# Side-chain replacements in a nanobody against a Photorhabdus Lar family protein

The nanobody covers a largely hydrophobic face of the target's C-terminal helix, together with the adjoining N-terminal segment and nearby cysteine-bearing loops. The target is a restriction alleviation protein of the Lar family from Photorhabdus, and the sequence shown may be one domain of it.

Target sequence: MKDELNLPCECGGTAVLCWSLWGDKYSYRHKCVRCQDESISYDTPEESASAWMKRMSEAIENHFKTQ

Starting nanobody (VHH) sequence: QVQLVESGGGLVQAGGSLRLSCAASGRTSGLQIMGWFRQAQGKEREFVATIDLNGGISYYTNSVKGRFTISRDDATNTVYLQMNSLKPEDTAIYYCAALRSRDRDGYRSGNFDLYWGQGTQVTVSS

Predicted complex (target, then binder):
């Protein structure tokens, strides 16, 4: 819920944590507020953040390759 | 402008440990991710470990999980890579990278700034 889970996006914007309640279970995902790109859902906020960091790590790797 | 300086590389026997450091200097405010990438001779540069500088969320490539740990020291603008149980396959030049998002959100798409260090050699002998 805090800004601590905000992550950068490939587009230069900020991805924020989103959640939904399905019955008695929460699910979590990241969504960029600038470009609206959105991850799949995860069981915990930390899994969602880790998955988004995977995307960013691969983007950095690919950015080097296309330079 | 951001300058990144790696240190801590060297020659080590398989099973050994090394600790890499990356000190960031210059215009460091607004940096959002720092991390380590490596390039073995004849191969493409690949990601190793990254950490976000807001909440400390880290991510590791599969081949180093459980052996390598990325950490940061905000007081000194330094990130570290603790490398345990080293294998000959870990031999590479290790580069530090830092990412800053562009501050013109909403209008221009698709940009961040990347900064790279000059690299430090890690050699693991069998």
């Amino acid at each position: 819920m805090k800004d601590e889970l905000n992550l950068p996006c490939e587009c230069g914007g900020t991805a924020v944590l989103c959640w939904s309640l399905w019955g008695d279970k929460y699910s979590y995902r990241h969504k960029c507020v600038r470009c609206q790109d959105e991850s799949i859902s995860y069981d915990t906020p930390e899994e969602s953040a880790s998955a988004w960091m995977k995307r960013m790590s691969e983007a950095i790797e690919n950015h080097f390759k296309t330079q | 402008q951001v300058q990144l300086v790696e240190s801590g590389g060297g020659l080590v026997q398989a099973g050994g440990s090394l600790r890499l450091s990356c000190a960031a200097s210059g215009r460091t405010s607004g940096l959002q991710i720092m991390g380590w990438f490596r390039q073995a001779q004849g191969k493409e540069r690949e990601f190793v470990a990254t950490i976000d500088l807001n909440g400390g969320i880290s991510y590791y490539t599969n081949s180093v999980k459980g052996r390598f740990t990325i950490s940061r020291d905000d007081a000194t603008n330094t990130v570290y890579l603790q490398m345990n149980s080293l294998k000959p396959e870990d031999t590479a030049i290790y580069y530090c990278a830092a990412l800053r998002s562009r501050d013109r959100d909403g209008y221009r798409s698709g940009n961040f700034d990347l900064y790279w260090g000059q690299g430090t050699q890690v050699t693991v002998s069998s």

Numbering is sequential along each chain rather than by an antibody scheme. All structures are computed, and each change in binding reflects how a structure prediction model rates the variant's interface, with nothing measured. Every replacement is made in the binder, and each design is compared with the reference, the best design so far, which is initially the starting nanobody.

## 1. Ser58Pro

Ser58, in CDR2, only grazes target Ser50. Replacing it with proline is predicted to be strongly deleterious, and the reference stands. The variant has no reliable docked position. Proline removes a backbone NH and restricts the chain, which may disturb the flanking Ile57 and Tyr59, both of which lie against target Met53.

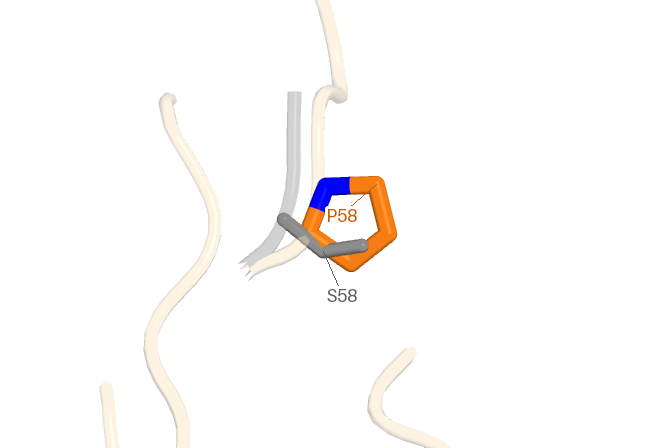
Ser58Pro superposed on the reference pose, with the old side chain in gray and the new in orange; target residues, blue in these close-ups, are too distant to appear here. Dashes in these pictures mark polar contacts in a single prediction; the text follows the consensus of the predictions, so the two can differ.

## 2. Tyr107Trp

Tyr107, in CDR3, makes no persistent contact with the target. Predicted affinity falls sharply with tryptophan, which is not kept. The complex can no longer be modelled with confidence. Direct contacts do not explain this, though the larger ring might upset the fold of CDR3.

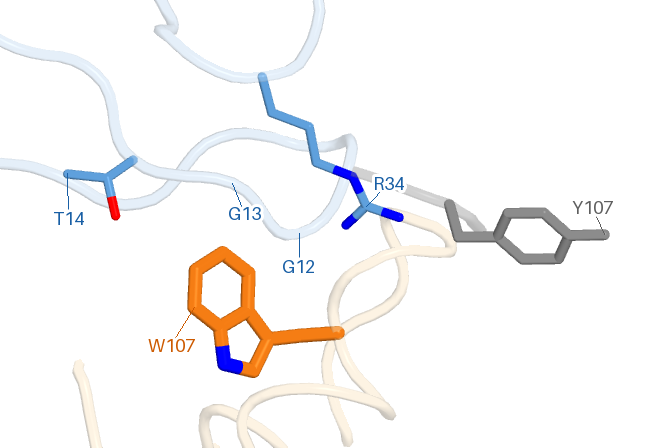
Tyr107Trp superposed on the reference pose, with target Gly12, Gly13, Thr14 and Arg34.

## 3. Asn54His + Tyr59Gln

In CDR2, Asn54 hydrogen-bonds to the backbone of target Asp3, Glu4 and Asn6 and rests against Glu4, while Tyr59 packs against target Met53 and Lys54. The double variant is a much poorer predicted binder and is set aside. Its placement on the target is uncertain. Losing either the small polar amide or the aromatic ring could be responsible.

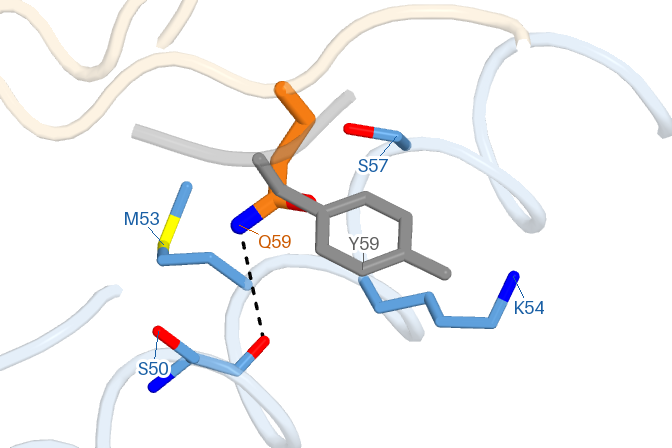
Tyr59Gln with target Ser50, Met53, Lys54 and Ser57.

## 4. Tyr59Phe

This replacement keeps the ring that lies against target Met53 and Lys54 and removes only its hydroxyl. The result is a large predicted loss, leaving the reference unchanged. No dependable binding mode emerges. An aromatic ring alone appears insufficient, although the reference shows no hydrogen bond from this hydroxyl to the target that would explain why.

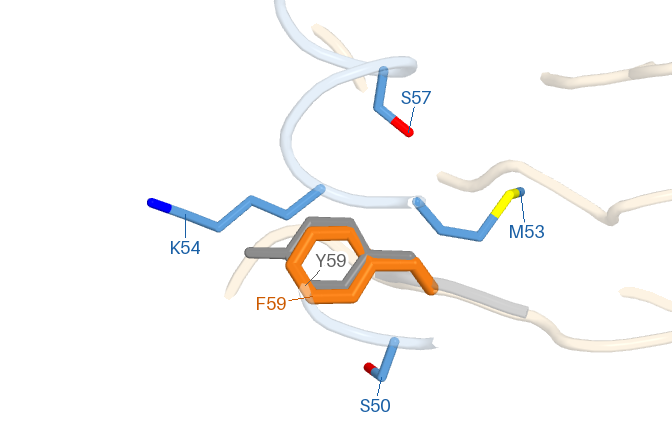
Tyr59Phe superposed on the reference pose, with target Ser50, Met53, Lys54 and Ser57.

## 5. Gln32Arg

Gln32, in CDR1, packs against target Pro8. Arginine is predicted to be beneficial, and this design becomes the reference. Arg32 still meets Pro8, while binder Asn54 and Gly55 lose contacts with target Glu4, and binder Leu99 leaves Pro8. The contacts do not account for the gain; a positive charge may suit the target's acidic N-terminal region.

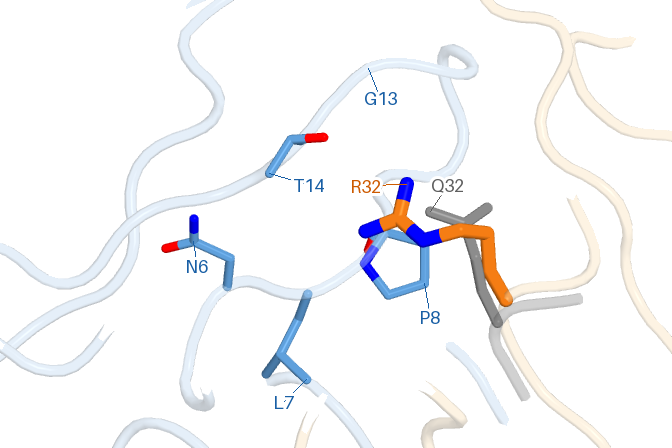
Gln32Arg with target Asn6, Leu7, Pro8, Gly13 and Thr14.

## 6. Ser101Pro

Ser101, in CDR3, lightly brushes target Pro8 and Gly12. With proline, predicted affinity falls steeply, and serine is retained. Pro101 makes the same faint contacts, so they offer no explanation. The constrained backbone may be a poor fit for this part of the loop.

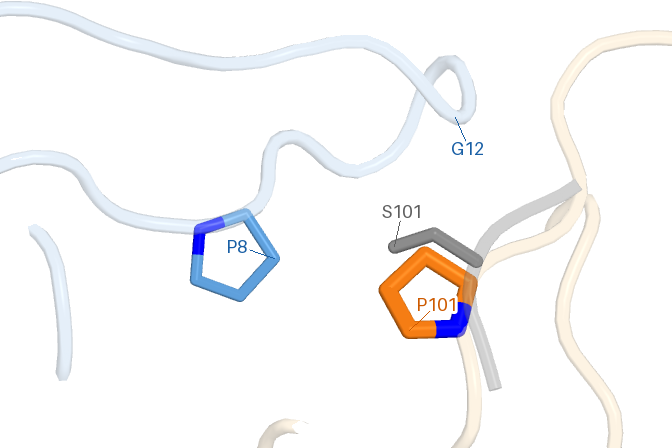
Ser101Pro with target Pro8 and Gly12.

## 7. Asn54Tyr

In the reference, Asn54 hydrogen-bonds to the backbone of target Asp3 and Asn6. The tyrosine variant is a poorer predicted binder and is dropped. Tyr54 holds no lasting contact, although binder Arg32 gains a hydrogen bond to the backbone of target Asn6. A compact amide probably matches this exposed main chain better than a bulky ring.

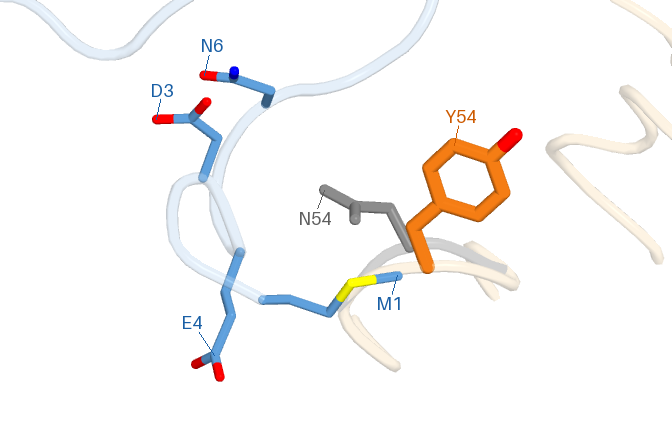
Asn54Tyr with target Met1, Asp3, Glu4 and Asn6.

## 8. Tyr59Phe + Leu99Tyr

Tyr59 lies against target Met53 and Lys54, and Leu99, in CDR3, against target Ile60. Together the replacements are predicted to be strongly deleterious, and neither is adopted. The model finds no convincing arrangement of the two chains. Tyr59Phe alone had a similar effect in design 4, so little can be inferred about Leu99Tyr except that it does not compensate.

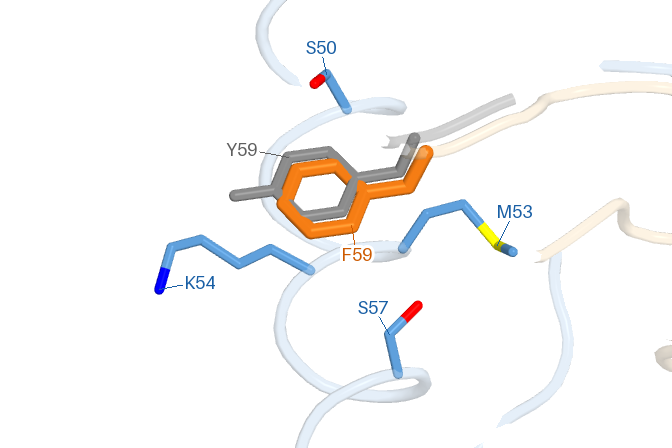
Tyr59Phe with target Ser50, Met53, Lys54 and Ser57.

## 9. Asp103Gln

Asp103, in CDR3, has no consistent partner on the target. Glutamine is predicted to be neutral, so the reference keeps aspartate. Gln103 just reaches target Arg34, and binder Ser101 settles against target Gly12. The negative charge seems dispensable in this background.

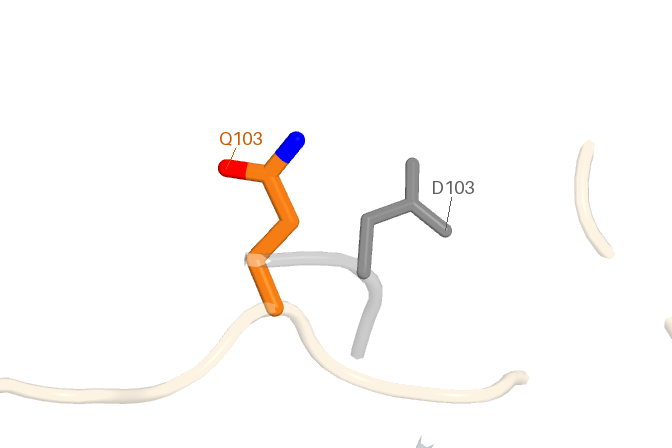
Asp103Gln, with no target residue near enough to be drawn.

## 10. Arg32Phe + Arg102Pro

Arg32 rests on target Pro8, while Arg102, in CDR3, skims target Gly12 and Arg34. A large predicted loss follows, and both arginines stay. The variant cannot be placed reliably. The pair removes two positive charges and stiffens CDR3, and these effects cannot be separated.

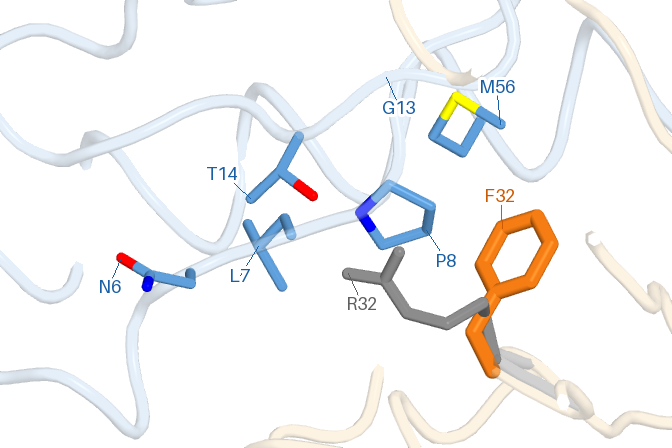
Arg32Phe superposed on the reference pose, with target Asn6, Leu7, Pro8, Gly13, Thr14 and Met56.

## 11. Ile57Tyr + Ser101Thr

Ile57, in CDR2, sits among target Leu5, Ala49 and Met53; Ser101 has only marginal contact with target Pro8 and Gly12. Predicted affinity falls greatly, and the pair is discarded.

Tyr57 adds packing with target Leu7 and a hydrogen bond to the backbone of target Ser50, and Thr101 packs against target Gly12. However, binder Ile33 loses target Met53 and Met56, and binder Thr50 loses its hydrogen bond to target Ser57. The larger side chains may shift the binder on the helix, trading central contacts for peripheral ones, though neither replacement is isolated.

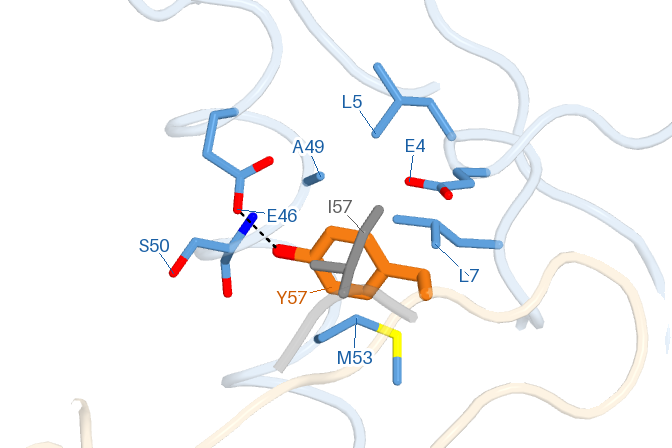
Ile57Tyr with target Leu5, Leu7, Ala49, Ser50 and Met53 among the surrounding residues.

## 12. Gly110Tyr

Gly110, in CDR3, makes no stable target contact in the current reference. Predicted affinity rises with tyrosine, and the variant is the new reference.

Tyr110 packs against target Glu10, Ala59 and His63 and forms a main-chain hydrogen bond with Glu10. Binder Asn111 also bonds to the Glu10 backbone, binder Arg104 gains a backbone hydrogen bond to target Arg34, and binder Ser101 packs against target Gly12. The ring probably fills vacant space between the target's loop and helix, steadying CDR3.

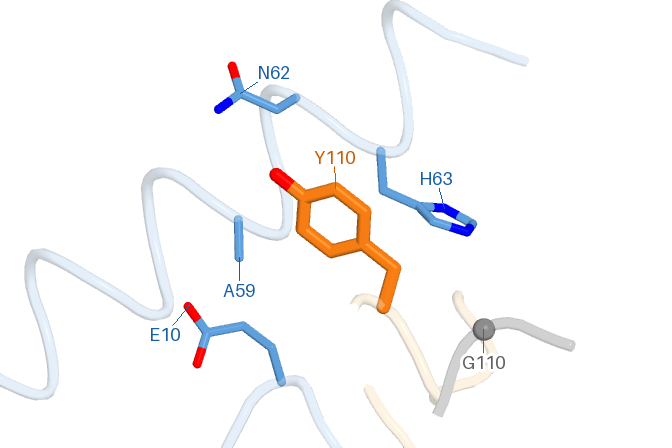
Gly110Tyr with target Glu10, Ala59, Asn62 and His63.

## 13. Leu31Ile + Arg104Gly

Leu31, in CDR1, has no regular target contact, whereas Arg104 hydrogen-bonds through its backbone to target Arg34. This combination is predicted to be deleterious and is not carried forward. Ile31 likewise makes no steady contact, and Gly104 only grazes Arg34. Binder Ser101, Tyr110 and Phe112 each lose a contact, with target Gly12, Glu10 and His63 respectively. CDR3 appears to sit less snugly, but either replacement could be the cause.

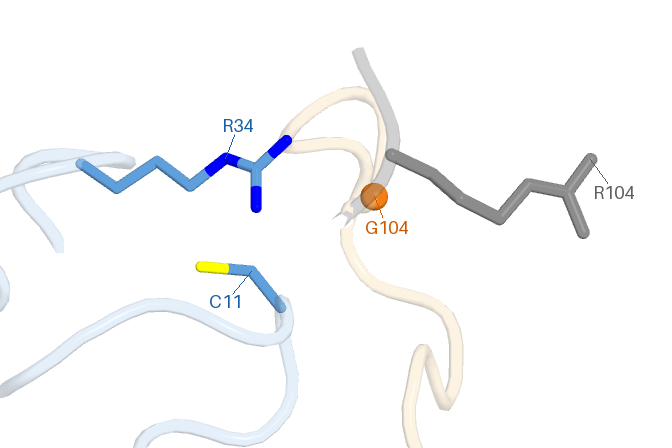
Arg104Gly with target Cys11 and Arg34.

## 14. Arg104Gly

Here Arg104, with its backbone bond to target Arg34, is replaced alone. Predicted affinity is essentially unchanged, and the reference stands. Gly104 preserves the bond, which needs no side chain, although binder Tyr110 loses its main-chain bond to target Glu10. The loss in design 13 therefore probably involves Leu31Ile, alone or in combination.

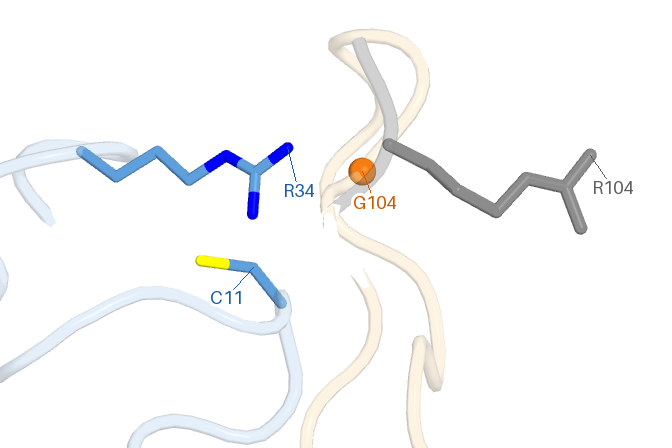
Arg104Gly with target Cys11 and Arg34.

## 15. Arg102Leu

Arg102 now makes a backbone hydrogen bond to target Arg34. The leucine variant is neither a better nor a poorer predicted binder, and arginine is kept. Leu102 only brushes target Cys11, Gly12 and Arg34, suggesting that neither the charge nor that bond contributes much.

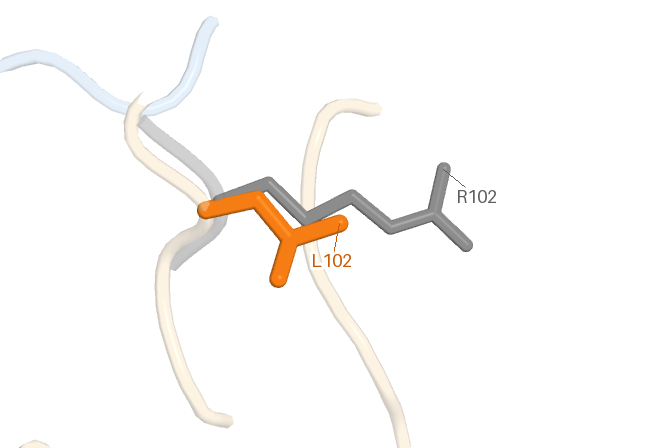
Arg102Leu, with no target residue within drawing distance.

## 16. Arg100Lys + Ser109Lys

In CDR3, Arg100 has no sustained target contact and Ser109 lightly touches target Glu10. The pair gives a predicted gain and is carried forward as the reference.

Lys100 still has no steady partner, and Lys109 only grazes Glu10. Elsewhere, binder Asp105 forms a salt bridge with target Arg34 and binder Arg108 a main-chain hydrogen bond with target Cys11, while binder Tyr110 stops packing against Glu10. A small rearrangement of the loop, or added positive charge near Glu10, may be responsible; neither lysine can be credited individually.

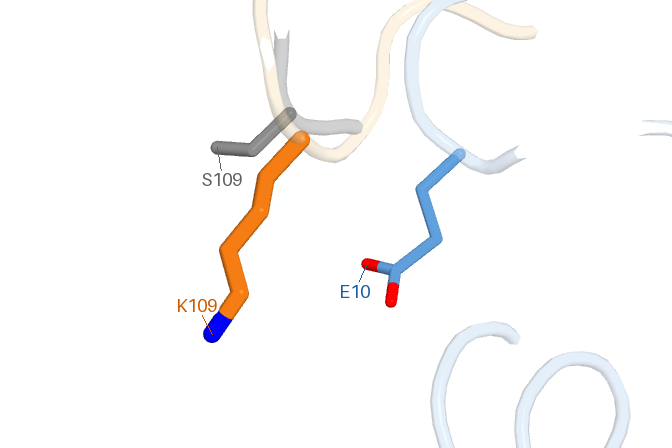
Ser109Lys with target Glu10.

## 17. Thr50Ala + Arg102Asn

Thr50, in CDR2, hydrogen-bonds to target Ser57, and Arg102 is in slight contact with target Gly12 and Arg34. The variant is a far poorer predicted binder, so the reference holds. No trustworthy complex is obtained. Because position 102 accepted leucine earlier, loss of the Thr50 hydroxyl is the likelier cause, but asparagine at 102 is not tested alone.

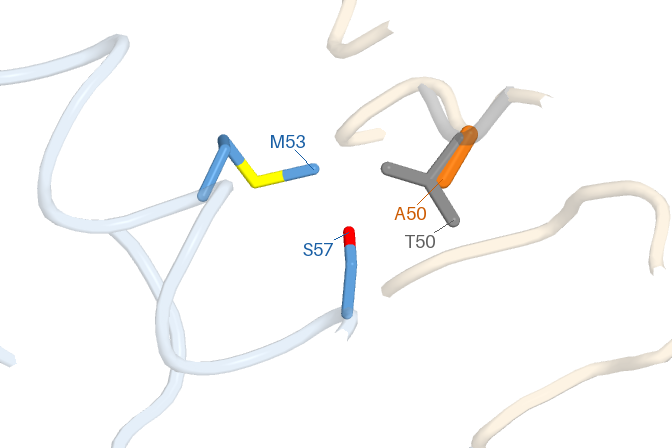
Thr50Ala superposed on the reference pose, with target Met53 and Ser57.

## 18. Arg104Asp

This replacement reverses the charge of Arg104, whose backbone bonds to target Arg34. It is predicted to be neutral and is not adopted. Asp104 keeps the backbone bond and forms no salt bridge. Binder Tyr110 gains packing with target Glu10 and Asn62, while main-chain bonds to target Glu10 and Cys11 are lost. As with glycine, the position seems to act mainly through its backbone.

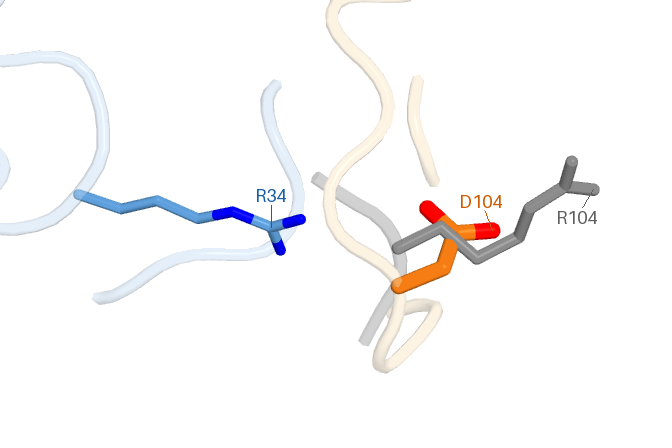
Arg104Asp with target Arg34.

## 19. Asp52Gln

Asp52, in CDR2, packs against target Leu7 and Met53. Glutamine brings a predicted loss, and aspartate is retained. Gln52 keeps that packing and adds hydrogen bonds to the backbone of target Glu4 and Asn6. However, binder Asn54 loses its bond to the Asn6 backbone, and binder Arg32 loses a hydrogen bond that it makes to target Thr14 in this reference. The longer side chain may displace its neighbours' interactions rather than add to them.

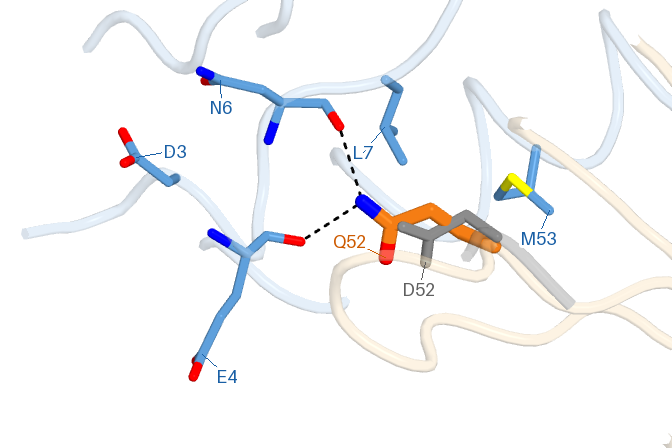
Asp52Gln with target Asp3, Glu4, Asn6, Leu7 and Met53.

## The resulting nanobody

The best design is design 16, which carries Gln32Arg + Arg100Lys + Ser109Lys + Gly110Tyr. It is a far better predicted binder than the starting nanobody, and its interface is modelled with confidence.

Final sequence: QVQLVESGGGLVQAGGSLRLSCAASGRTSGLRIMGWFRQAQGKEREFVATIDLNGGISYYTNSVKGRFTISRDDATNTVYLQMNSLKPEDTAIYYCAALKSRDRDGYRKYNFDLYWGQGTQVTVSS

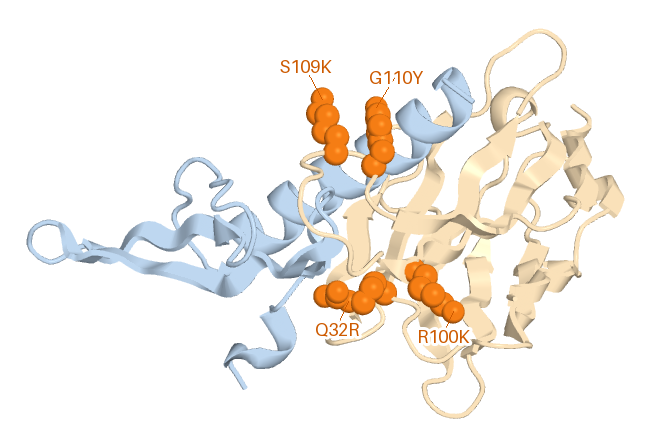
The final complex, with the target in pale blue, the binder in pale orange and the side chains that differ from the start as orange spheres.

## What the predictions favor on this target

Along the target's helix, the modelled interface rests on hydrophobic side chains. Binder Ile33, Ile57 and Tyr59 surround target Met53; binder Phe37, Leu99, Leu114 and Trp116 cover target Ile60; and binder Phe112 meets target His63. Binder Thr50 supplies a hydroxyl to target Ser57, and binder Glu44 pairs with target Lys65. Most of these are not varied individually, but position 59 favors tyrosine even over phenylalanine.

Near the target's N-terminus, the predictions favor short polar side chains, binder Asp52 and Asn54, with arginine at binder position 32 over target Pro8. In CDR3 they favor tyrosine at 110, against target Ala59 and His63, and lysines at 100 and 109 as a pair. This loop holds target Glu10, Cys11 and Arg34 largely through backbone hydrogen bonds, with salt bridges from binder Asp103 and Asp105 to Arg34 in the final model. Binder positions 102 to 104 tolerate the single replacements tried, without predicted gain.

The predictions disfavor proline at binder positions 58 and 101, tryptophan at 107, and larger side chains at 52 and 54. They also warn against new contacts gained at the expense of those already holding the helix or the N-terminal backbone.